# Fitting an antibody Fv to a charged surface on a flavin reductase-like protein

How does an antibody grip a surface crowded with charge? This site, on an archaeal flavin reductase-like domain-containing protein, combines glutamate-rich strands, a helix bearing lysine and arginine, and a few nonpolar side chains. Covering charged groups strips away their water, a cost a binder must repay with salt bridges, hydrogen bonds and close packing. All structures and changes in binding described here are computed, and none has been checked by experiment.

Target sequence: MIWEIIKRRDLYRSVLVSVRAPIIVLGQEEVRDNVGVVHWHMPASLEPVKYAISVRSDDSIKNMISRAGNFVVNFVGYEYRNHVLACENEDGLFVDIFEFLGFTKKNSIIIESPRIKEAKVFLECEVEQEFDSGDHTIFIGKVVGP

Starting Fv: VH: QVQLQESGPGLVAPSQSLSITCTVSGFSLTRYRMNWVRQPPGKGLEWLGMINQSGYTSYNSALKSRLSISKDNSKSQVFLKMNSLHTDDTARYYCARMDKLSLDYWGQGTTLTVSS VL: DIVLTQSPASLSASVGETVTITCRASGNINDDLAWYQQKQGKSPQLLVYYALLLEDGVPSRFSGSGSGTQYSLKINSLQPDDFGSYYCQHGTLTQITFGGGTKLEIK

The two are predicted to dock like this:
């Protein structure tokens, strides 16, 4: 499955990245989920398997990935293109971003960040590298599941 | 019940290598990033590097060419190696556990003196 | 790379006074800032994480504040046990930076 996605990357121009992390709300720590559209993504290694994403540095999801140290890359089919467009126009600091977008939240197998049930494929990633690239931040994650 | 303890050689000659071991208990090295920090006498804290849950390492760029961090999860041990020692490397060396992008538990530190 | 500039470098104060230590970051660090206390001859101890939140067991006379690039640690009603050195710290998943430290001495 992952090898087919790597070989046919142009079929997935955008992916949905999901994360669970603490944020500060009214002076208190709260754990929240977020989902963001990522257009700039690529396989980063075949052995071990790694995946890279580039997110806007001013997007709330960037700071959440930095705190969580993990994220899920969700590959959704073209039938969800309107959900992806809706996600692109929203910040994921809503209480129930999955319900707002019309996606079903499911627990991941290895990491704490949730996955999208409707995704054809999902990659559970542990962050190995994080670095600035101008107005974007690049995360390279080791794929640890499934 | 979380405990970290560093052990090292104490005194080393210039140009030699340093090896320090951090032994931890009360948590698993598979669940936390571990860091090395040093403090020269009378000076501030200097971060040396870290090792993540999967064994990936990151280093202070100024020292990267001389540093190596590794771990043995089954022995609950993290290792720091530093090559080509200079008298300026005289310091107290700490290991520390990372949580919430902060260092929540520290060892007592071990002193390294680099002297001829 | 983020640089943390801590001020003052040293501070003299009496028991019962209130003091404030500042930490300025060279860029926005999104409240990912910690404060440490180090008593003479001891290891550093975490006081504050995420700029605002007290670590368990830390007295409520300590408080963190700030956002963006400007952060502060306030110590109300100084006790004899509060004298020592204080450090701010910023961390990411791959890098940690410390401020230069503030030495708090009894007047």
């Amino acid at each position: 499955m992952i090898w087919e996605i790597i070989k046919r990357r142009d079929l997935y121009r955008s992916v949905l990245v999901s994360v669970r992390a603490p944020i500060i709300v009214l002076g208190q720590e709260e754990v929240r989920d977020n989902v963001g559209v990522v257009h700039w993504h690529m396989p980063a290694s075949l052995e071990p398997v790694k995946y890279a994403i580039s997110v806007r540095s001013d997007d709330s999801i960037k700071n959440m990935i930095s705190r969580a140290g993990n994220f899920v890359v969700n590959f959704v089919g073209y039938e969800y293109r309107n959900h992806v467009l809706a996600c692109e126009n929203e910040d994921g600091l809503f209480v129930d971003i999955f319900e707002f977008l019309g996606f079903t939240k499911k627990n991941s197998i290895i990491i704490e960040s949730p996955r999208i049930k409707e995704a054809k494929v999902f990659l559970e990633c542990e962050v190995e590298q994080e670095f600035d690239s101008g107005d974007h931040t690049i995360f390279i994650g080791k794929v640890v599941g499934p | 019940q979380v405990q970290l303890q560093e052990s090292g050689p104490g005194l080393v000659a210039p140009s030699q290598s340093l090896s320090i071991t951090c032994t931890v208990s009360g948590f698993s090295l598979t669940r936390y990033r571990m860091n090395w920090v040093r403090q020269p006498p009378g000076k501030g804290l200097e971060w040396l590097g870290m090792i993540n849950q999967s064994g990936y390492t990151s280093y202070n760029s100024a020292l990267k060419s001389r540093l190596s961090i590794s771990k043995d999860n089954s022995k609950s041990q993290v290792f720091l190696k530093m090559n080509s020692l200079h008298t300026d490397d005289t310091a107290r060396y700490y290991c520390a556990r990372m949580d919430k992008l902060s260092l929540d538990y520290w060892g007592q530190g071990t002193t390294l003196t680099v002297s001829s | 790379d983020i640089v943390l500039t801590q001020s003052p470098a040293s501070l003299s104060a009496s028991v019962g006074e209130t003091v404030t230590i500042t930490c300025r970051a060279s860029g926005n660090i999104n409240d990912d800032l910690a404060w440490y206390q180090q008593k003479q001859g001891k290891s550093p101890q975490l006081l504050v994480y995420y700029a605002l939140l007290l670590e368990d067991g830390v007295p409520s006379r300590f408080s963190g504040s700030g956002s963006g690039t400007q952060y502060s640690l306030k110590i109300n009603s100084l006790q004899p046990d509060d004298f020592g050195s204080y450090y701010c710290q910023h961390g990411t998943l791959t890098q940690i930076t410390f401020g230069g430290g503030t030495k708090l001495e009894i007047k």

Residues are numbered sequentially along each chain, without an antibody numbering scheme, and binder residues are labelled VH or VL. Each variant is built from and compared with the reference, the best design so far.

## VH S54K and VL Y49K

With VH S54K and VL Y49K, the Fv is far less likely to bind, by the model, and the starting design remains the reference. In the reference, VH S54 in CDR-H2 hydrogen-bonds to target E126, and framework residue VL Y49 does the same with target E29.

Lysines might seem natural partners for these glutamates, yet the variant cannot be placed reliably on the target. Hydrogen-bond geometry may matter more here than opposite charge, although either mutation could be responsible.

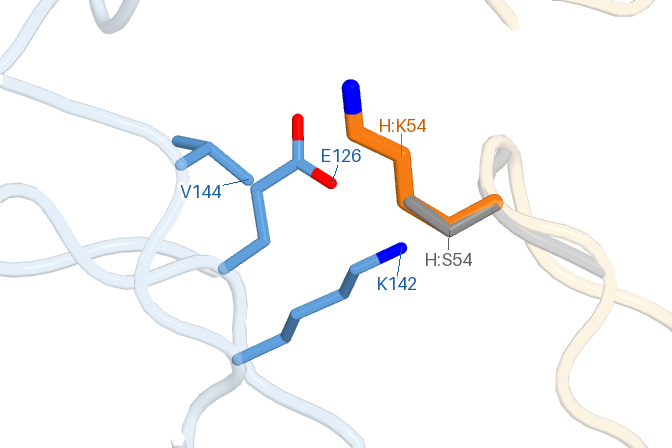
VH S54K is laid onto the reference pose near target E126, K142 and V144, with the old side chain gray, the new one orange and target residues blue. These views use one predicted model apiece and draw its polar contacts as dashes; the discussion ignores those that don't recur across predictions.

## VL L53H

VL L53H makes binding much less likely in the model and is discarded. The CDR-L2 leucine rests against target E29, whereas the histidine variant has no dependable binding orientation. A glutamate has nonpolar carbons beneath its charged tip, and leucine plausibly fits against these better than a rigid, polar ring does.

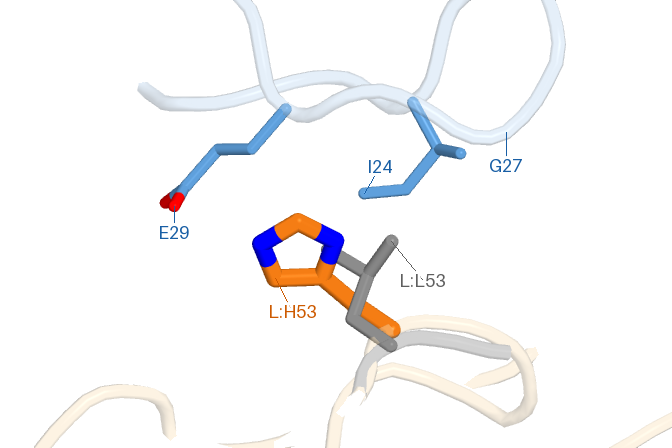
VL L53H is shown with target I24, G27 and E29.

## VL D32I/L53S

The model rates VL D32I/L53S far less likely to bind, so the reference stands. VL D32 in CDR-L1 forms a salt bridge with R67 on the target helix, which isoleucine cannot do. Serine, meanwhile, removes most of the nonpolar surface that VL L53 offers target E29. No convincing complex emerges, and the cost cannot be divided between the mutations.

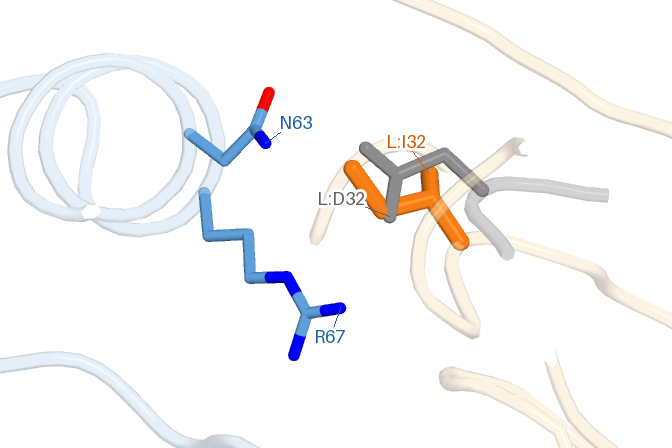
VL D32I appears beside target N63 and R67.

## VH S102I

The VH S102I variant is more likely to bind, by the model, and becomes the reference. Neither serine nor isoleucine at this CDR-H3 position makes lasting contact with the target, but the neighbors shift. VH K100 moves its salt bridge from target E29 to E112 and settles against target P22, while VH L101 now reaches target S66. A backbone hydrogen bond between VL N30 and target R67 is lost.

The benefit therefore seems indirect, perhaps because a branched side chain favors a different loop shape.

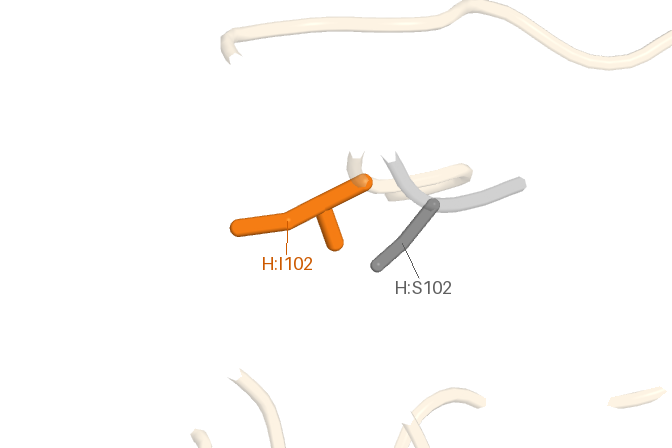
VH S102I is shown with no target residue near enough to draw.

## VH K100F

VH K100F leaves the modelled likelihood of binding about the same, and lysine is kept. Phenylalanine gives up the salt bridge to target E112, retains contact with target P22 and spreads onto target R67 and A68. Elsewhere, new backbone hydrogen bonds join VH R33 to target G69 and VH S54 to target E126, while VH Y56 loses its packing against target Q129. These gains and losses appear to cancel.

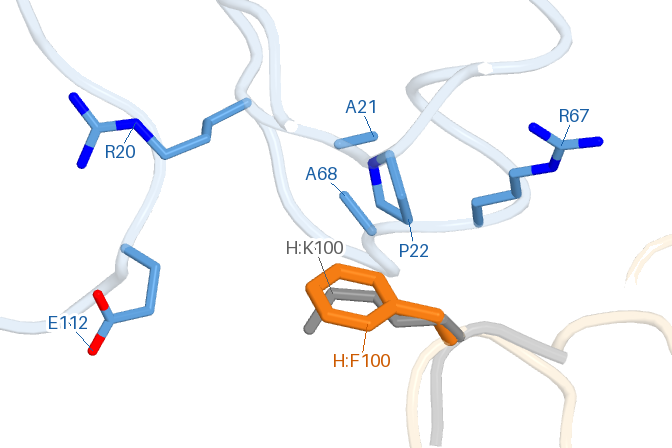
VH K100F is shown among target P22, R67, A68 and E112.

## VH Y56S

Binding is predicted to be less likely with VH Y56S, which is not adopted. The CDR-H2 tyrosine lies across target E128 and Q129 and hydrogen-bonds to the latter. Serine touches and hydrogen-bonds to target E128 but no longer reaches Q129, and the hydrogen bond from VH S54 to target E126 also disappears. The new bond apparently cannot replace the reach and surface of the ring.

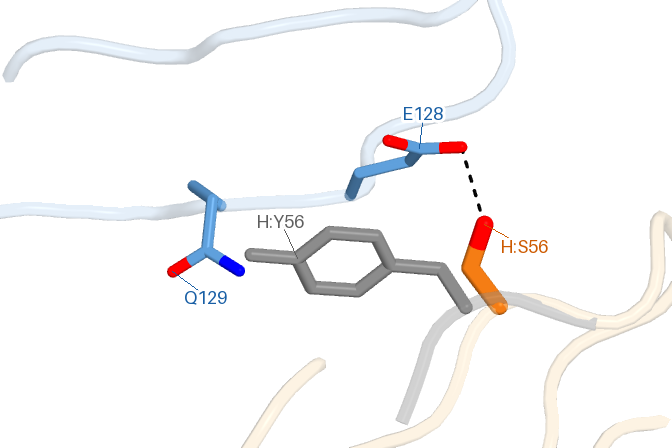
VH Y56S is drawn next to target E128 and Q129.

## VH R31Q/K100R

Together, VH R31Q/K100R make the Fv less likely to bind in the model, and neither is kept. In the reference, VH R31 in CDR-H1 and VH K100 both form salt bridges with target E112. The glutamine has no persistent contact, while the new arginine stays against target P22 but pairs with target E29.

Leaving target E112 without either partner may be the cost. That would fit VH K100F, which is tolerated while VH R31 is still present.

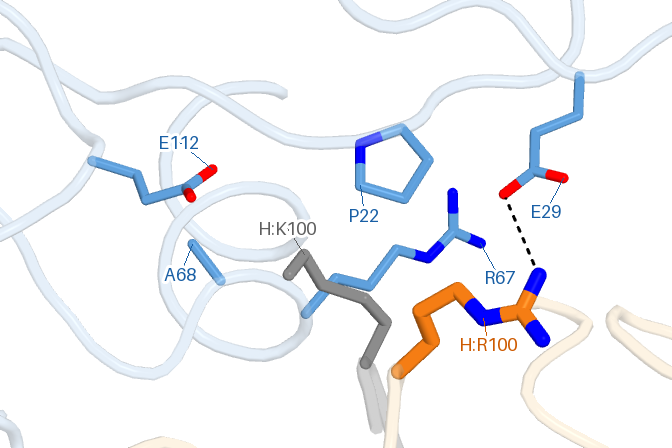
VH K100R is shown with target P22, E29, R67, A68 and E112.

## VH L101Y and VL Y50H

Combining VH L101Y with VL Y50H sharply lowers the predicted likelihood of binding, so the reference is unchanged. VH L101 sits against target S66 and R67, and VL Y50 in CDR-L2 covers target P22, I24 and R67. The variant gives no trustworthy complex to inspect. The larger tyrosine may crowd the helix, the smaller histidine may cover the nonpolar patch poorly, or both.

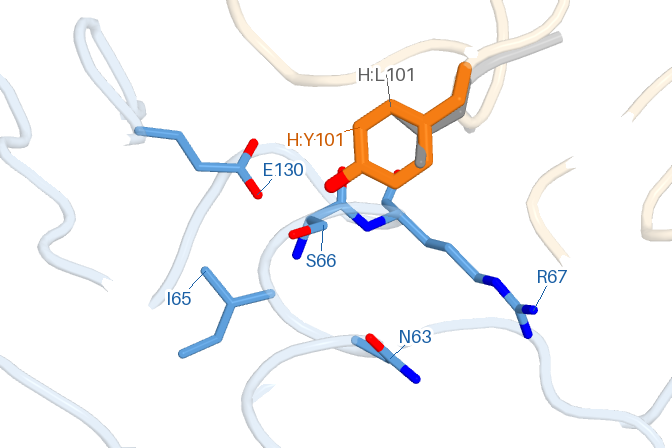
VH L101Y is overlaid on the reference pose near target N63, S66, R67 and E130.

## VL D32P/Y49H

An Fv carrying VL D32P/Y49H is much less likely to bind, according to the model, and is set aside. Proline cannot reproduce the salt bridge from VL D32 to target R67, and it restricts the backbone. Histidine is shorter than VL Y49 and may miss the hydrogen bond to target E29. With the variant's placement uncertain, both explanations remain inferences.

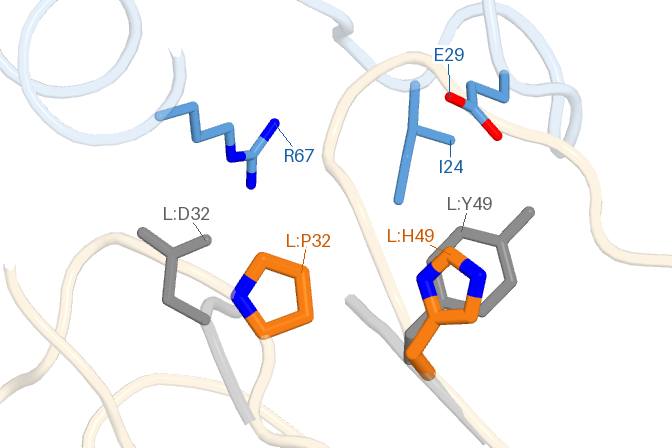
VL D32P/Y49H is laid onto the reference pose with target I24, E29 and R67.

## VH L101N and VL D31E

The model finds VH L101N with VL D31E less likely to bind, and the pair is dropped. Where VH L101 fits against target S66 and R67, asparagine only grazes them. At VL position 31 in CDR-L1, aspartate and glutamate alike just brush target R67. Lost leucine packing is the more plausible cause, though it is not tested alone.

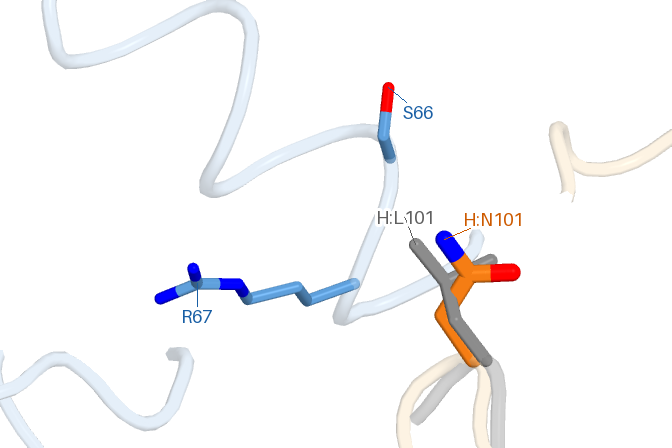
VH L101N appears alongside target S66 and R67.

## VL L93A/T94S

VL L93A/T94S raises the modelled likelihood of binding, and both CDR-L3 mutations join the reference. Alanine gives up the leucine's contacts with target S66 and G69, but still meets target V127 and keeps the backbone hydrogen bond to target E130. Serine, like threonine before it, only skims target E128, Q129 and E130.

The gains appear on the other chain: VH R33 hydrogen-bonds to the backbone of target G69, and VH S54 adds a backbone hydrogen bond to target E126. Smaller side chains may let VH seat better. However, the same bonds arise with VH K100F without net benefit, so they may be only part of the explanation.

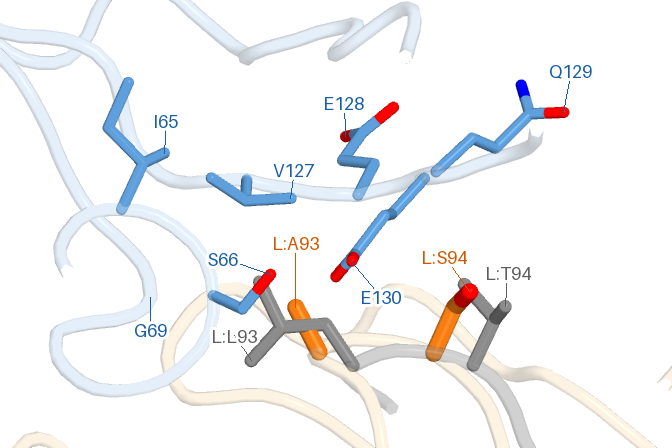
VL L93A/T94S is shown with target S66, G69 and V127 through E130.

## VH Q53P/S58N

With VH Q53P/S58N in CDR-H2, binding is more likely by the model, and this variant becomes the reference. Proline preserves the glutamine's contact with target E126. Asparagine hydrogen-bonds to the backbone of target E128, a residue the serine scarcely reaches. VH R33 also closes in on target G69 and VH N52 on target E126, while VH Y56 loses packing against target Q129 but keeps its hydrogen bond.

The longer amide may suit the strand backbone, and proline may steady the loop, but their contributions are not separated.

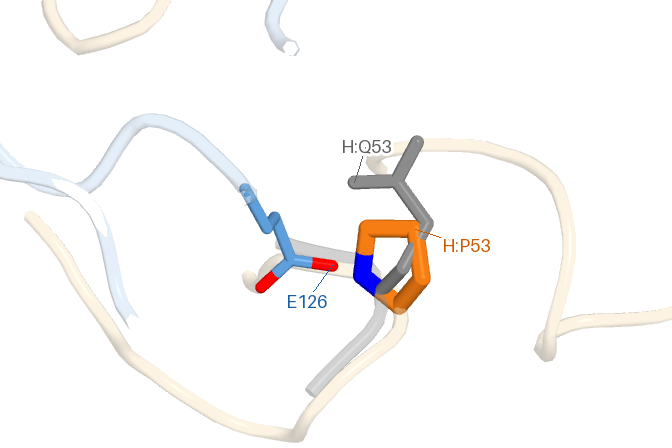
VH Q53P is drawn beside target E126.

## VH Y56S/K100Y

VH Y56S/K100Y is predicted to be less likely to bind and is not carried forward. Serine stays against target E128 and hydrogen-bonds to target E126, but the bond to target Q129 is gone. The new tyrosine trades the lysine's salt bridge with target E112 for contact extending from target P22 to R67 and A68.

VH R33 and VH P53 also lose their packing against target G69 and E126, respectively, and VH N52 loses its hydrogen bond to the backbone of target V127. Since VH Y56S is unfavorable alone, it is the stronger suspect.

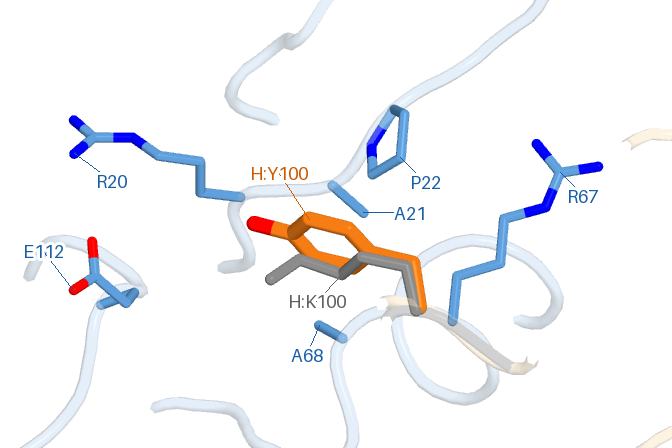
VH K100Y is shown among target P22, R67, A68 and E112.

## VL D32H/Y50L

After VL D32H/Y50L, the model considers binding far less likely, and the reference is retained. VL D32 presses against target R67 and pairs with its charge, while VL Y50 spans target P22, I24 and R67. The variant has no reliable bound arrangement. Removing both the carboxylate and the tyrosine ring probably leaves target R67 poorly accommodated, though neither mutation is isolated.

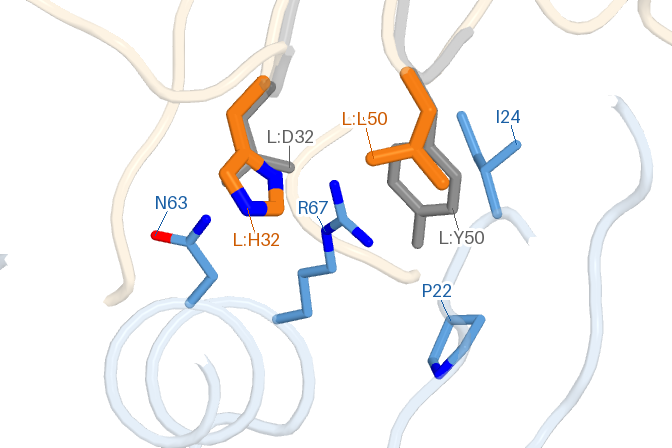
VL D32H/Y50L is overlaid on the reference pose with target P22, I24, N63 and R67.

## VH K100W and VL T92Y

Pairing VH K100W with VL T92Y makes binding less likely in the model, so neither is adopted. Tryptophan covers target R20, A21, P22 and A68 but forfeits the salt bridge to target E112. In CDR-L3, tyrosine contacts target E130 as threonine does. Elsewhere, VH N52 loses packing against target E126, and VL L53 against target I24. Added bulk at either position may disturb the fit of the wider interface.

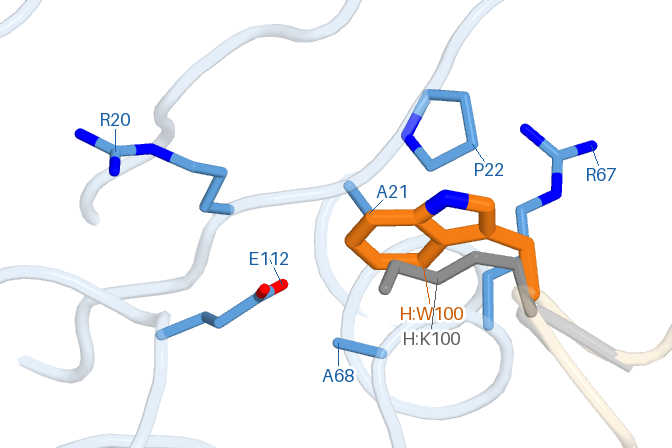
VH K100W appears with target R20, A21, P22, A68 and E112.

## The resulting design

The best design carries VH Q53P/S58N/S102I and VL L93A/T94S. By the model, it is far more likely to bind than the starting Fv, and its interface is predicted with confidence.

Its sequence: VH: QVQLQESGPGLVAPSQSLSITCTVSGFSLTRYRMNWVRQPPGKGLEWLGMINPSGYTNYNSALKSRLSISKDNSKSQVFLKMNSLHTDDTARYYCARMDKLILDYWGQGTTLTVSS VL: DIVLTQSPASLSASVGETVTITCRASGNINDDLAWYQQKQGKSPQLLVYYALLLEDGVPSRFSGSGSGTQYSLKINSLQPDDFGSYYCQHGTASQITFGGGTKLEIK

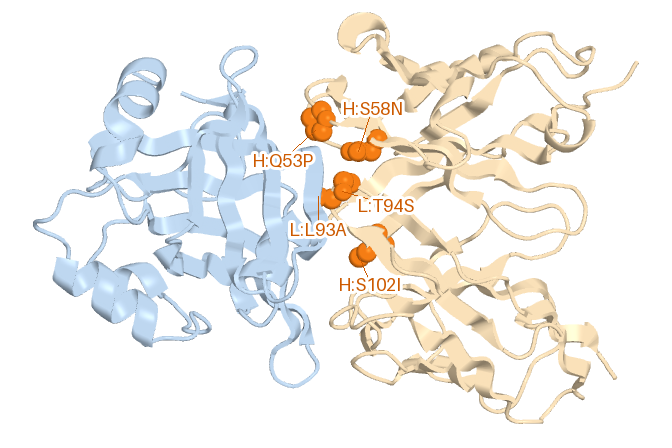
The whole complex shows the target in pale blue and the Fv in pale orange, with side chains that differ from the start as orange spheres.

## What this target wants

Around target R67, the predictions favor an aspartate at VL 32, a tyrosine ring at VL 50 and a nonpolar leucine at VH 101. Nearby, VL L53 supplies aliphatic packing against target I24 and E29, and VL Y49 supplies a hydrogen bond. Of these positions, only VL 53 is tested alone.

Along target E126 to E130, they favor well-placed hydrogen bonds, many involving backbone, from VH R33, N52, S54, Y56 and N58 and from VL A93. Small side chains at VL 93 and 94, proline at VH 53 and isoleucine at VH 102 accompany the best fit. VH 100 accepts lysine or phenylalanine, though keeping a positive partner for target E112 appears useful.

The predictions argue against histidine at VL 53, serine at VH 56, stripping away the partners of target R67, and adding bulk at VH 100 and VL 92 together. They also caution against replacing hydrogen-bonding residues with lysine simply because a glutamate lies opposite.